# Reshaping a minibinder against a bacterial DUF3892 domain-containing protein

The surface that the binder covers on this bacterial DUF3892 domain-containing protein includes an exposed strand edge, a neighboring helix with hydrophobic side chains, and a loop bearing methionine and tyrosine. The 92-residue minibinder meets it with an N-terminal loop and several helices.

Target sequence: MTKARRVPLHRESDKELVGYLVQDATGWQAQTVFGYTIERTEDRATAELILREHGMSVLTGVWQYFDRDEQSWHACVLKEVQEHQVTIMRTNAMGYQDPNDYKKVTLQRPTDSDLIKA

Starting binder sequence: GSRIRLEKYFPLQPSPELQEIARIAEEAVRNPDEYDPEEVIARIEEIRDSFAERMRAESDDAESEMKIIYVGGFADSAILYIRREFRRKREQ

Backbone model:
Amino acid sequence: MTKARRVPLHRESDKELVGYLVQDATGWQAQTVFGYTIERTEDRATAELILREHGMSVLTGVWQYFDRDEQSWHACVLKEVQEHQVTIMRTNAMGYQDPNDYKKVTLQRPTDSDLIKA
Amino acid sequence: GSRIRLEKYFPLQPSPELQEIARIAEEAVRNPDEYDPEEVIARIEEIRDSFAERMRAESDDAESEMKIIYVGGFADSAILYIRREFRRKREQ
């Protein structure tokens, strides 16, 4: 296998995909739909609890993305999340649009080098 | 594949609660000598909790719960921002 197996987790109320449980050499990761690691834990049950409680809410609020054109980090909010791409909208530090600095960006396969939860 | 569309909870104009949270946080960070950050944070938590109470009183559906989660996420981001900015200014 060229990548670790991962276990999808769905919310019971509406069957929405919340994210993935990923086993590695040291334990378990609770990951968002696009693979951002929320937390690493020793056992699966703890990772599952974290993902059930935080998997959707972590997608809300303010994130930071690296803008390649400007070569700098900027606050943003997530507009749409898929397995291999995330659409963000630039915001001020509080998460609202600055009408003089509007920018919407789609990031392909984001990593910690270009999209993080600050 | 699965797609999560968060934009339906992020309207063109932020809700009054999000606007007030942003206003309070910006004012405190801009004027750190005039504010106690724990009092500012407590006020933001009051706004978050009051919104959640109102949403649950109006409806108990999944859309209302997502609105509560959404405002809560921004409240938490504002709290983190305040703590960082007050710490940063003390270290200058």

All structures and binding outcomes here are computed, not measured. Each candidate is built on, and compared with, the best design so far, called the incumbent. Target residues are labeled as such; all others belong to the binder.

## Candidate 1

The change is aspartate in place of Ser77, which hydrogen-bonds from helix 4 to the backbone of target Val62. For this variant, the interface is predicted to bind far worse. Asp77 forms a salt bridge with target Lys117, but the hydrogen bond disappears and Phe74 leaves target Gly61 and Val77. A small, neutral hydroxyl probably suits this backbone better than a carboxylate.

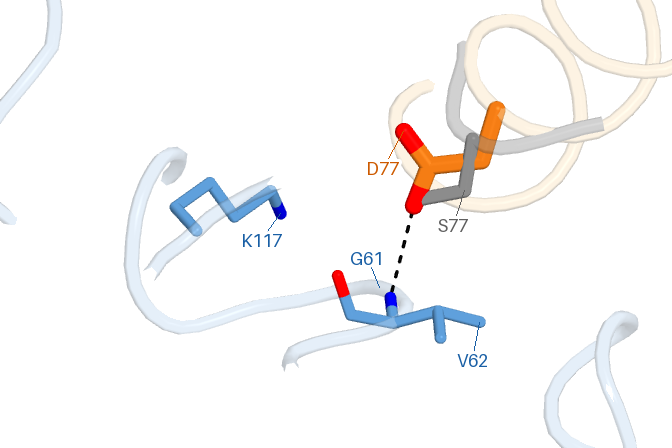
Aspartate (orange) in place of Ser77 (gray), with target Gly61, Val62 and Lys117 (blue). These views use one predicted model apiece and draw its polar contacts as dashes; the text counts only contacts that most of the models share.

## Candidate 2

This candidate has phenylalanine in place of Leu6 and isoleucine in place of Met55. Leu6, in the N-terminal loop, touches target Leu59, Leu78 and Lys79; Met55, in helix 3, has no lasting contact. If we introduce both, we see much tighter predicted binding, and this becomes the incumbent.

Phe6 keeps the backbone hydrogen bond to target Lys79 and reaches target Thr60 and Val81, while Gln13 gains bonds to target Tyr96 and Gln97. Ile55 stays off the interface. Fuller hydrophobic packing at position 6 is a plausible cause, though neither change is isolated.

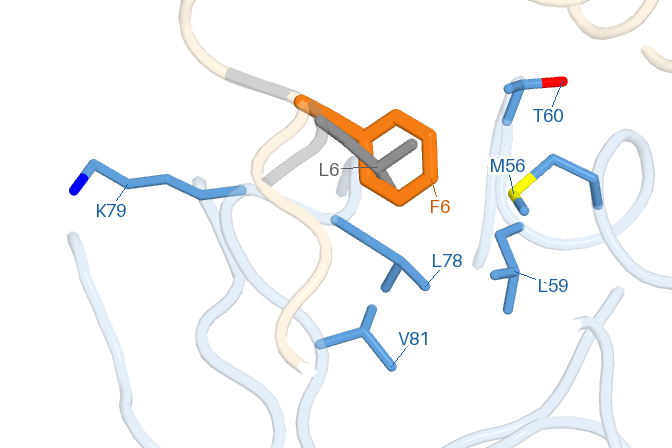
Phenylalanine in place of Leu6, with target Leu59, Thr60, Leu78 and Val81.

## Candidate 3

We put glutamine in place of Gly1, which has no regular partner, and glutamate in place of Ala62, which grazes target Asp14 from helix 4. This form is predicted to perform far worse than the incumbent. Gln1 remains free, while Glu62 hydrogen-bonds to target Ser13 but sits near target Asp14, whose like charge may repel it.

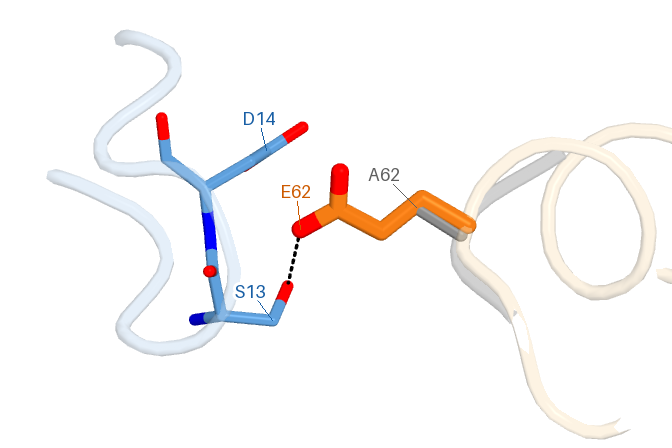
Glutamate in place of Ala62, with target Ser13 and Asp14.

## Candidate 4

Glutamate in place of Ala62, beside target Asp14, now comes alone. Carrying it, the binder is greatly impaired in predicted binding. Glu62 pairs with target Arg11 yet remains close to target Asp14, and Glu7 loses its backbone bond to target Lys79. This change alone suffices for a large loss, perhaps because accommodating it shifts the binder.

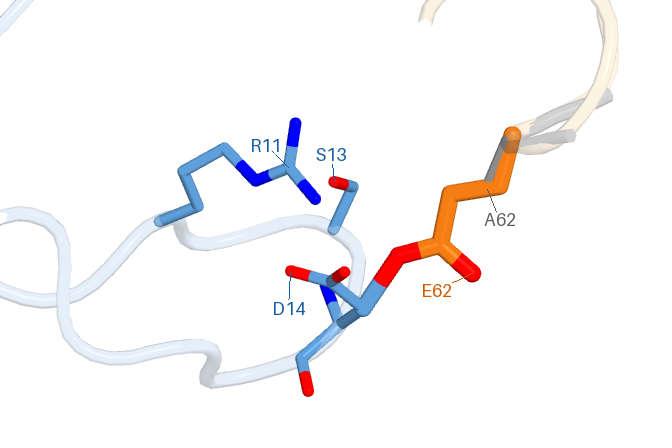
Glutamate in place of Ala62, with target Arg11, Ser13 and Asp14.

## Candidate 5

Next is tryptophan in place of Leu18, whose backbone in helix 2 hydrogen-bonds to target Tyr96. As long as it is included, the binder is expected to underperform the incumbent. Trp18 only brushes target Met94, Gly95 and Tyr96, and Gln13 and Gln19 lose their backbone bonds to that tyrosine. The bulky ring may disturb the tyrosine's seat.

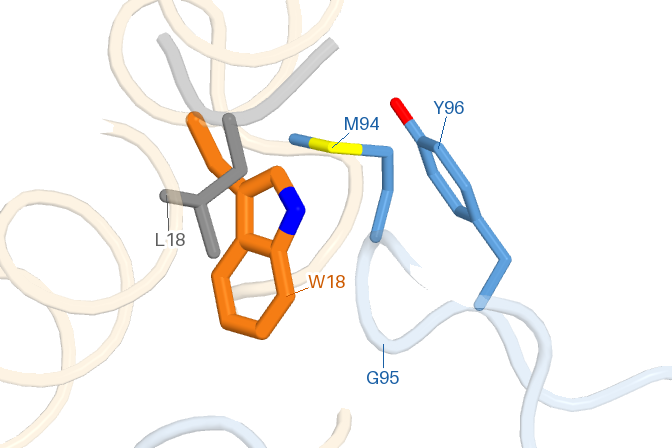
Tryptophan in place of Leu18, with target Met94, Gly95 and Tyr96.

## Candidate 6

Glycine in place of Glu7 accompanies alanine in place of Gln19. Glu7, in helix 1, forms a salt bridge with target Lys79, and Gln19 lies against target Tyr96. The modelled interaction loses much strength against the incumbent. Both positions keep only their backbone hydrogen bonds, and Phe10 loses packing, suggesting that backbone bonds cannot make up for side-chain contact.

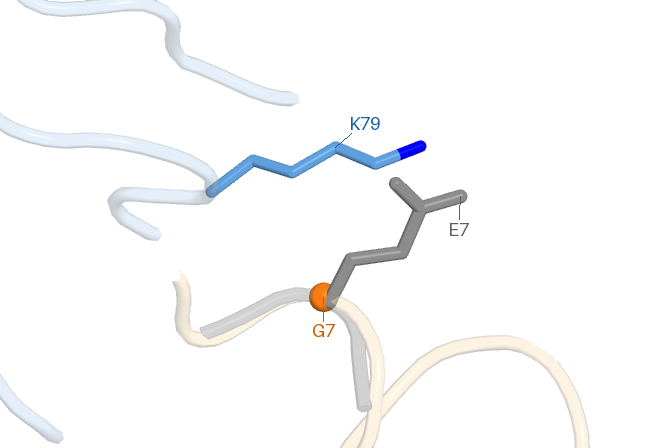
Glycine in place of Glu7, with target Lys79.

## Candidate 7

The changes are leucine in place of Ala25 and histidine in place of Glu26, where helix 2 rests on target Met94. This variant is predicted to bind far worse. Leu25 still meets the methionine, but His26 scarcely does, and Glu7 loses its salt bridge. Added bulk may displace the helix, though either change could be responsible.

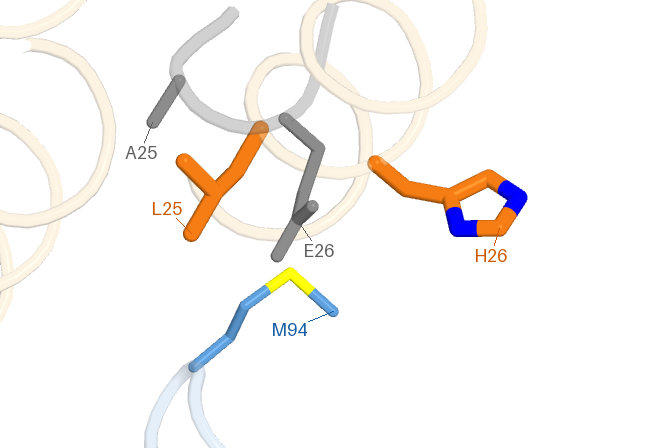
Leucine in place of Ala25 and histidine in place of Glu26, with target Met94.

## Candidate 8

Consider aspartate in place of Glu7, the partner of target Lys79, and leucine in place of Ala62, near target Asp14. If we introduce them, we see much looser predicted binding. Leu62 lies against target Asp14, while Asp7 touches target Lys79 without the salt bridge or backbone bond. The shorter acid may lack the reach, although the leucine could also contribute.

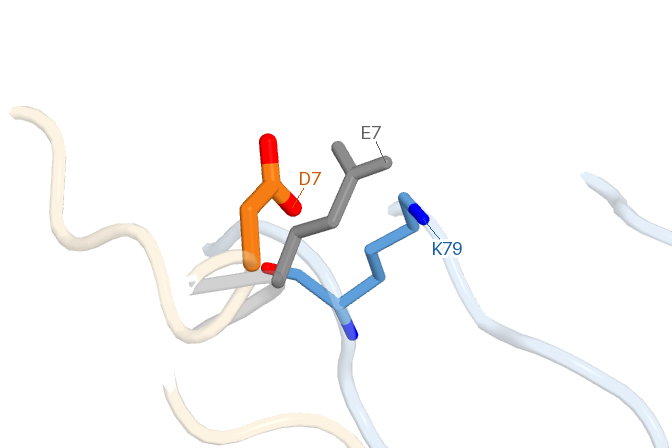
Aspartate in place of Glu7, with target Lys79.

## Candidate 9

Leucine in place of Ile4 comes with glycine in place of Ala62. Ile4 nestles against target Val33 and Met56; Ala62 skims target Asp14. This form performs far worse than the incumbent in the prediction. Leu4 keeps its backbone bond to target Val81 but trades target Val33 for target Glu16, and Gly62 loses contact. Altered branching may fit poorly, and glycine may loosen helix 4.

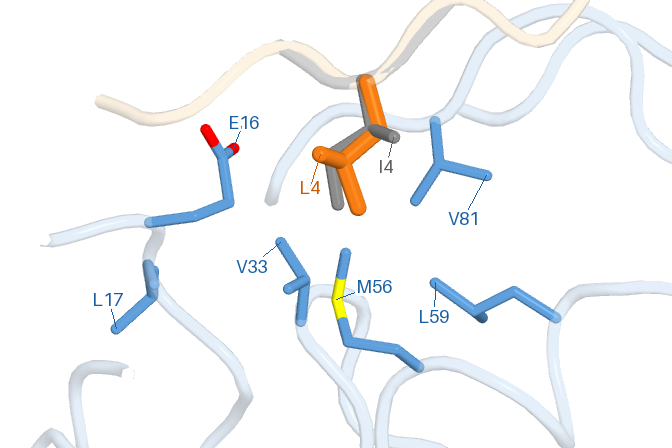
Leucine in place of Ile4, with target Glu16, Val33, Met56 and Val81.

## Candidate 10

We put valine in place of Gln13, which hydrogen-bonds to target Tyr96 and Gln97, and tyrosine in place of Met66, which touches target Met56. Carrying both, the binder is severely impaired in computed binding. Tyr66 still meets target Met56, but Val13 has no stable partner and Phe10 loses packing. The missing polar bonds may matter, as may the larger ring.

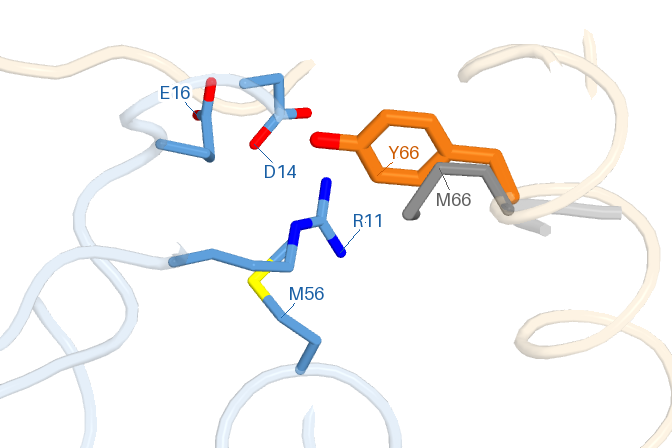
Tyrosine in place of Met66, with target Arg11, Asp14, Glu16 and Met56.

## Candidate 11

This candidate has phenylalanine in place of Arg3 and glutamine in place of Arg5. Both loop arginines form salt bridges with target Glu80. With these changes included, the binder is expected to fall far short of the incumbent. Phe3 lies against target Glu80 and Gln82, and Gln5 hydrogen-bonds to that glutamate. Losing both charge pairs together is a possible cause.

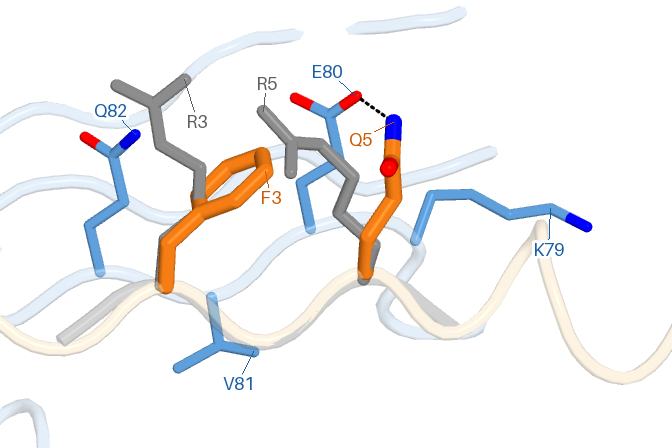
Phenylalanine in place of Arg3 and glutamine in place of Arg5, with target Glu80 and Gln82.

## Candidate 12

The change is alanine in place of Ser2, which hydrogen-bonds to target Glu16 and touches target Leu17. The predicted interaction loses strength against the incumbent. Ala2 keeps only the leucine contact, and Phe6 and Glu7 also lose contacts. The serine hydroxyl may help position the whole loop.

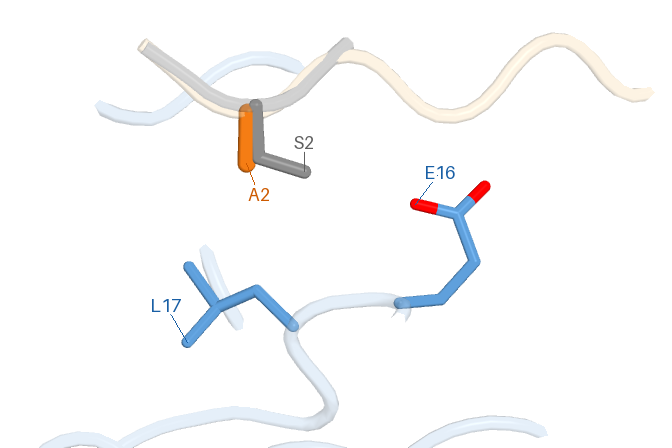
Alanine in place of Ser2, with target Glu16 and Leu17.

## Candidate 13

Next is lysine in place of Pro14, which grazes target Tyr96 from helix 1. For this variant, the interface is predicted to bind better, making it the incumbent. Lys14 has no persistent target contact. Gln13 exchanges its bond to target Gln97 for one to the backbone of target Gly95, and Phe74 meets target Val62. The benefit seems indirect: removing the rigid proline may let the helix settle differently.

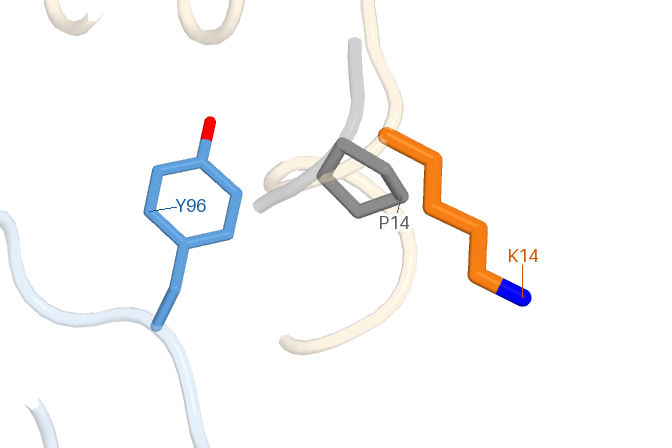
Lysine in place of Pro14, with target Tyr96.

## Candidate 14

Helix 4 receives leucine in place of Ile69, which touches target Ser57, and threonine in place of Gly73, which skims target Thr60 and Gly61. If we introduce both, predicted binding is much looser. Leu69 keeps its contact and Thr73 hydrogen-bonds to both target neighbors, but Gln13 and Gln19 lose their bonds to target Tyr96. A side chain at position 73 may wedge the surfaces apart, though it is not tested alone.

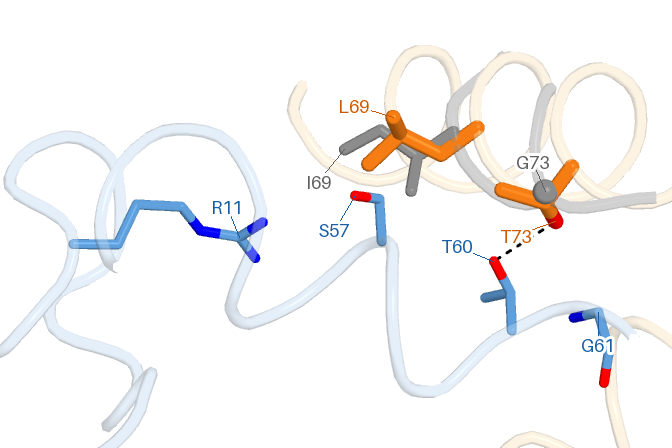
Threonine in place of Gly73 and leucine in place of Ile69, with target Ser57, Thr60 and Gly61.

## Candidate 15

We put methionine in place of Phe6, which contacts target Leu59, Thr60, Leu78 and Val81. This form is predicted to perform on a par with the incumbent, which stays. Met6 covers much the same patch and keeps the backbone bond. Both side chains reach target Thr60, unlike the original leucine, so reach may matter more than aromaticity.

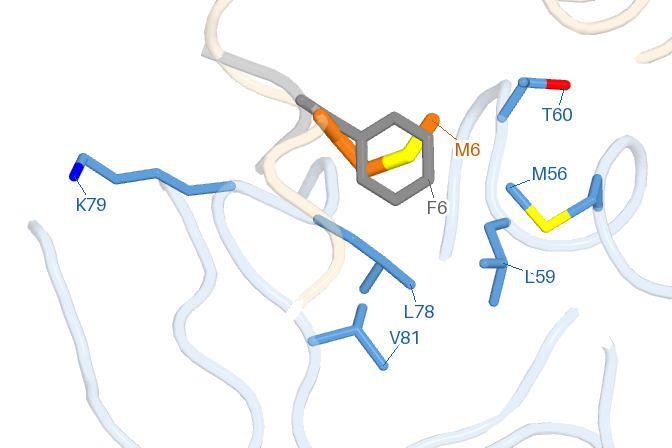
Methionine in place of Phe6, with target Leu59, Thr60, Leu78 and Lys79.

## Candidate 16

Glutamate in place of Ile4 accompanies alanine in place of Tyr70. Ile4 contacts target Val33, Met56 and Val81; Tyr70, in helix 4, covers target Thr60. Carrying these changes, the binder is greatly impaired in predicted binding. Glu4 disengages, Ala70 hardly reaches the threonine, and Phe6 loses its backbone bond. Charge probably suits the hydrophobic patch poorly, and the missing ring may add to the cost.

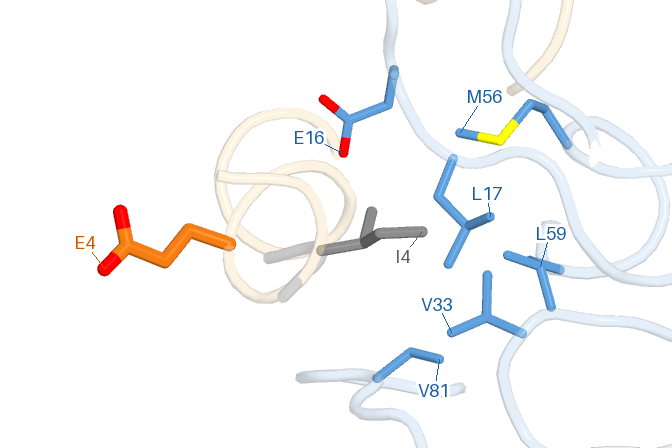
Glutamate in place of Ile4, with target Val33, Met56 and Val81.

## Candidate 17

The change is aspartate in place of Arg5, a salt-bridge partner of target Glu80. With it included, the binder is expected to track the incumbent closely, and the incumbent stays. Asp5 merely brushes target Lys79, so this salt bridge appears dispensable. The loss in candidate 11 may therefore stem from replacing Arg3, or both arginines together.

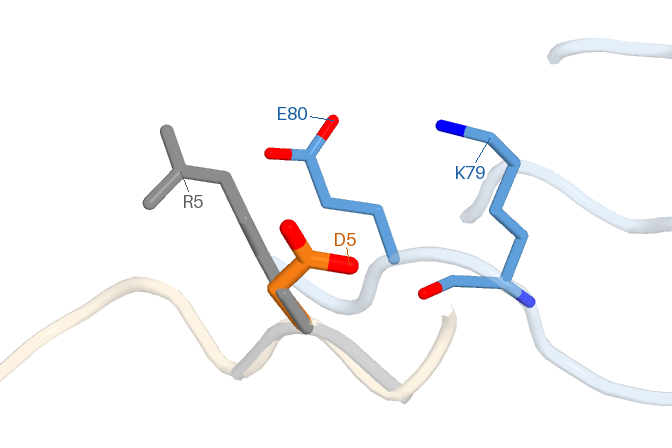
Aspartate in place of Arg5, with target Lys79 and Glu80.

## Candidate 18

Consider arginine in place of Ala22, which sits against target Met94 and Tyr96 in the binder's second helix. The modelled interaction keeps about the strength of the incumbent, and the change is not adopted. Arg22 retains the tyrosine contact, while Gln13 and Gln19 lose their bonds to that target loop. The contacts do not explain why this costs so little.

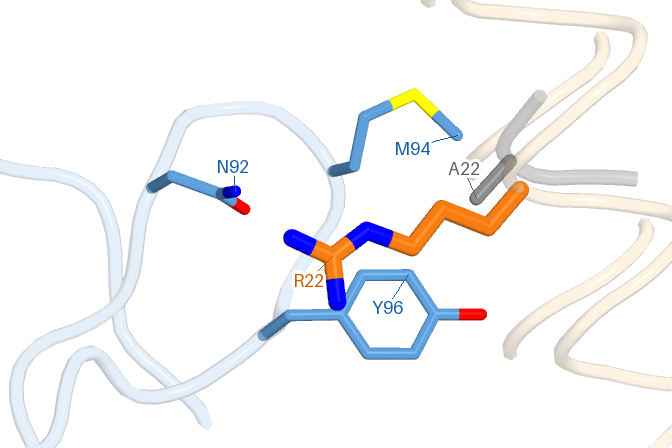
Arginine in place of Ala22, with target Asn92, Met94 and Tyr96.

## The resulting design

The best design is candidate 13, predicted to bind far better than the start. It carries phenylalanine in place of Leu6, lysine in place of Pro14 and isoleucine in place of Met55.

Final binder sequence: GSRIRFEKYFPLQKSPELQEIARIAEEAVRNPDEYDPEEVIARIEEIRDSFAERIRAESDDAESEMKIIYVGGFADSAILYIRREFRRKREQ

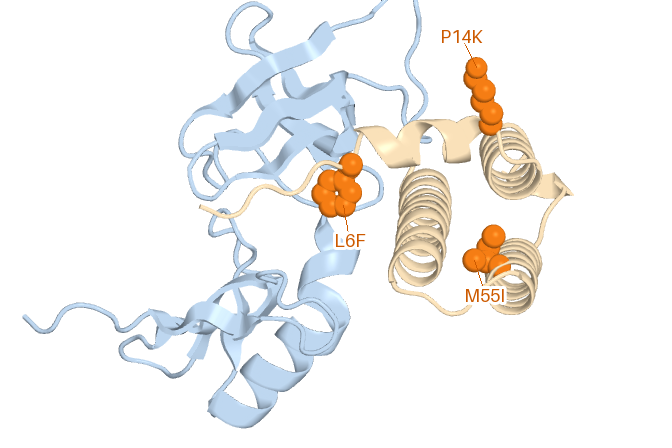
The final complex, with the target pale blue, the binder pale orange and the changed side chains as orange spheres.

The predictions favor a binder whose backbone at positions 4, 6 and 7 pairs with the target strand at Lys79 and Val81. Along this stretch they favor a hydroxyl at 2, a far-reaching hydrophobic side chain such as phenylalanine or methionine at 6 and, judging from paired changes, arginine at 3, isoleucine at 4 and glutamate at 7.

Elsewhere, Phe74 and Tyr81 supply aromatic packing, although neither is varied, and small, neutral Ser77 suits the backbone of target Val62. Lysine is preferred to proline at 14, while position 5 tolerates aspartate and position 22 arginine.

The predictions disfavor acids at 62 and 77, tryptophan at 18 and, less certainly, charge at 4 or added bulk at 25 and 73. On this surface, a new salt bridge or hydrogen bond is best judged alongside the contacts it displaces.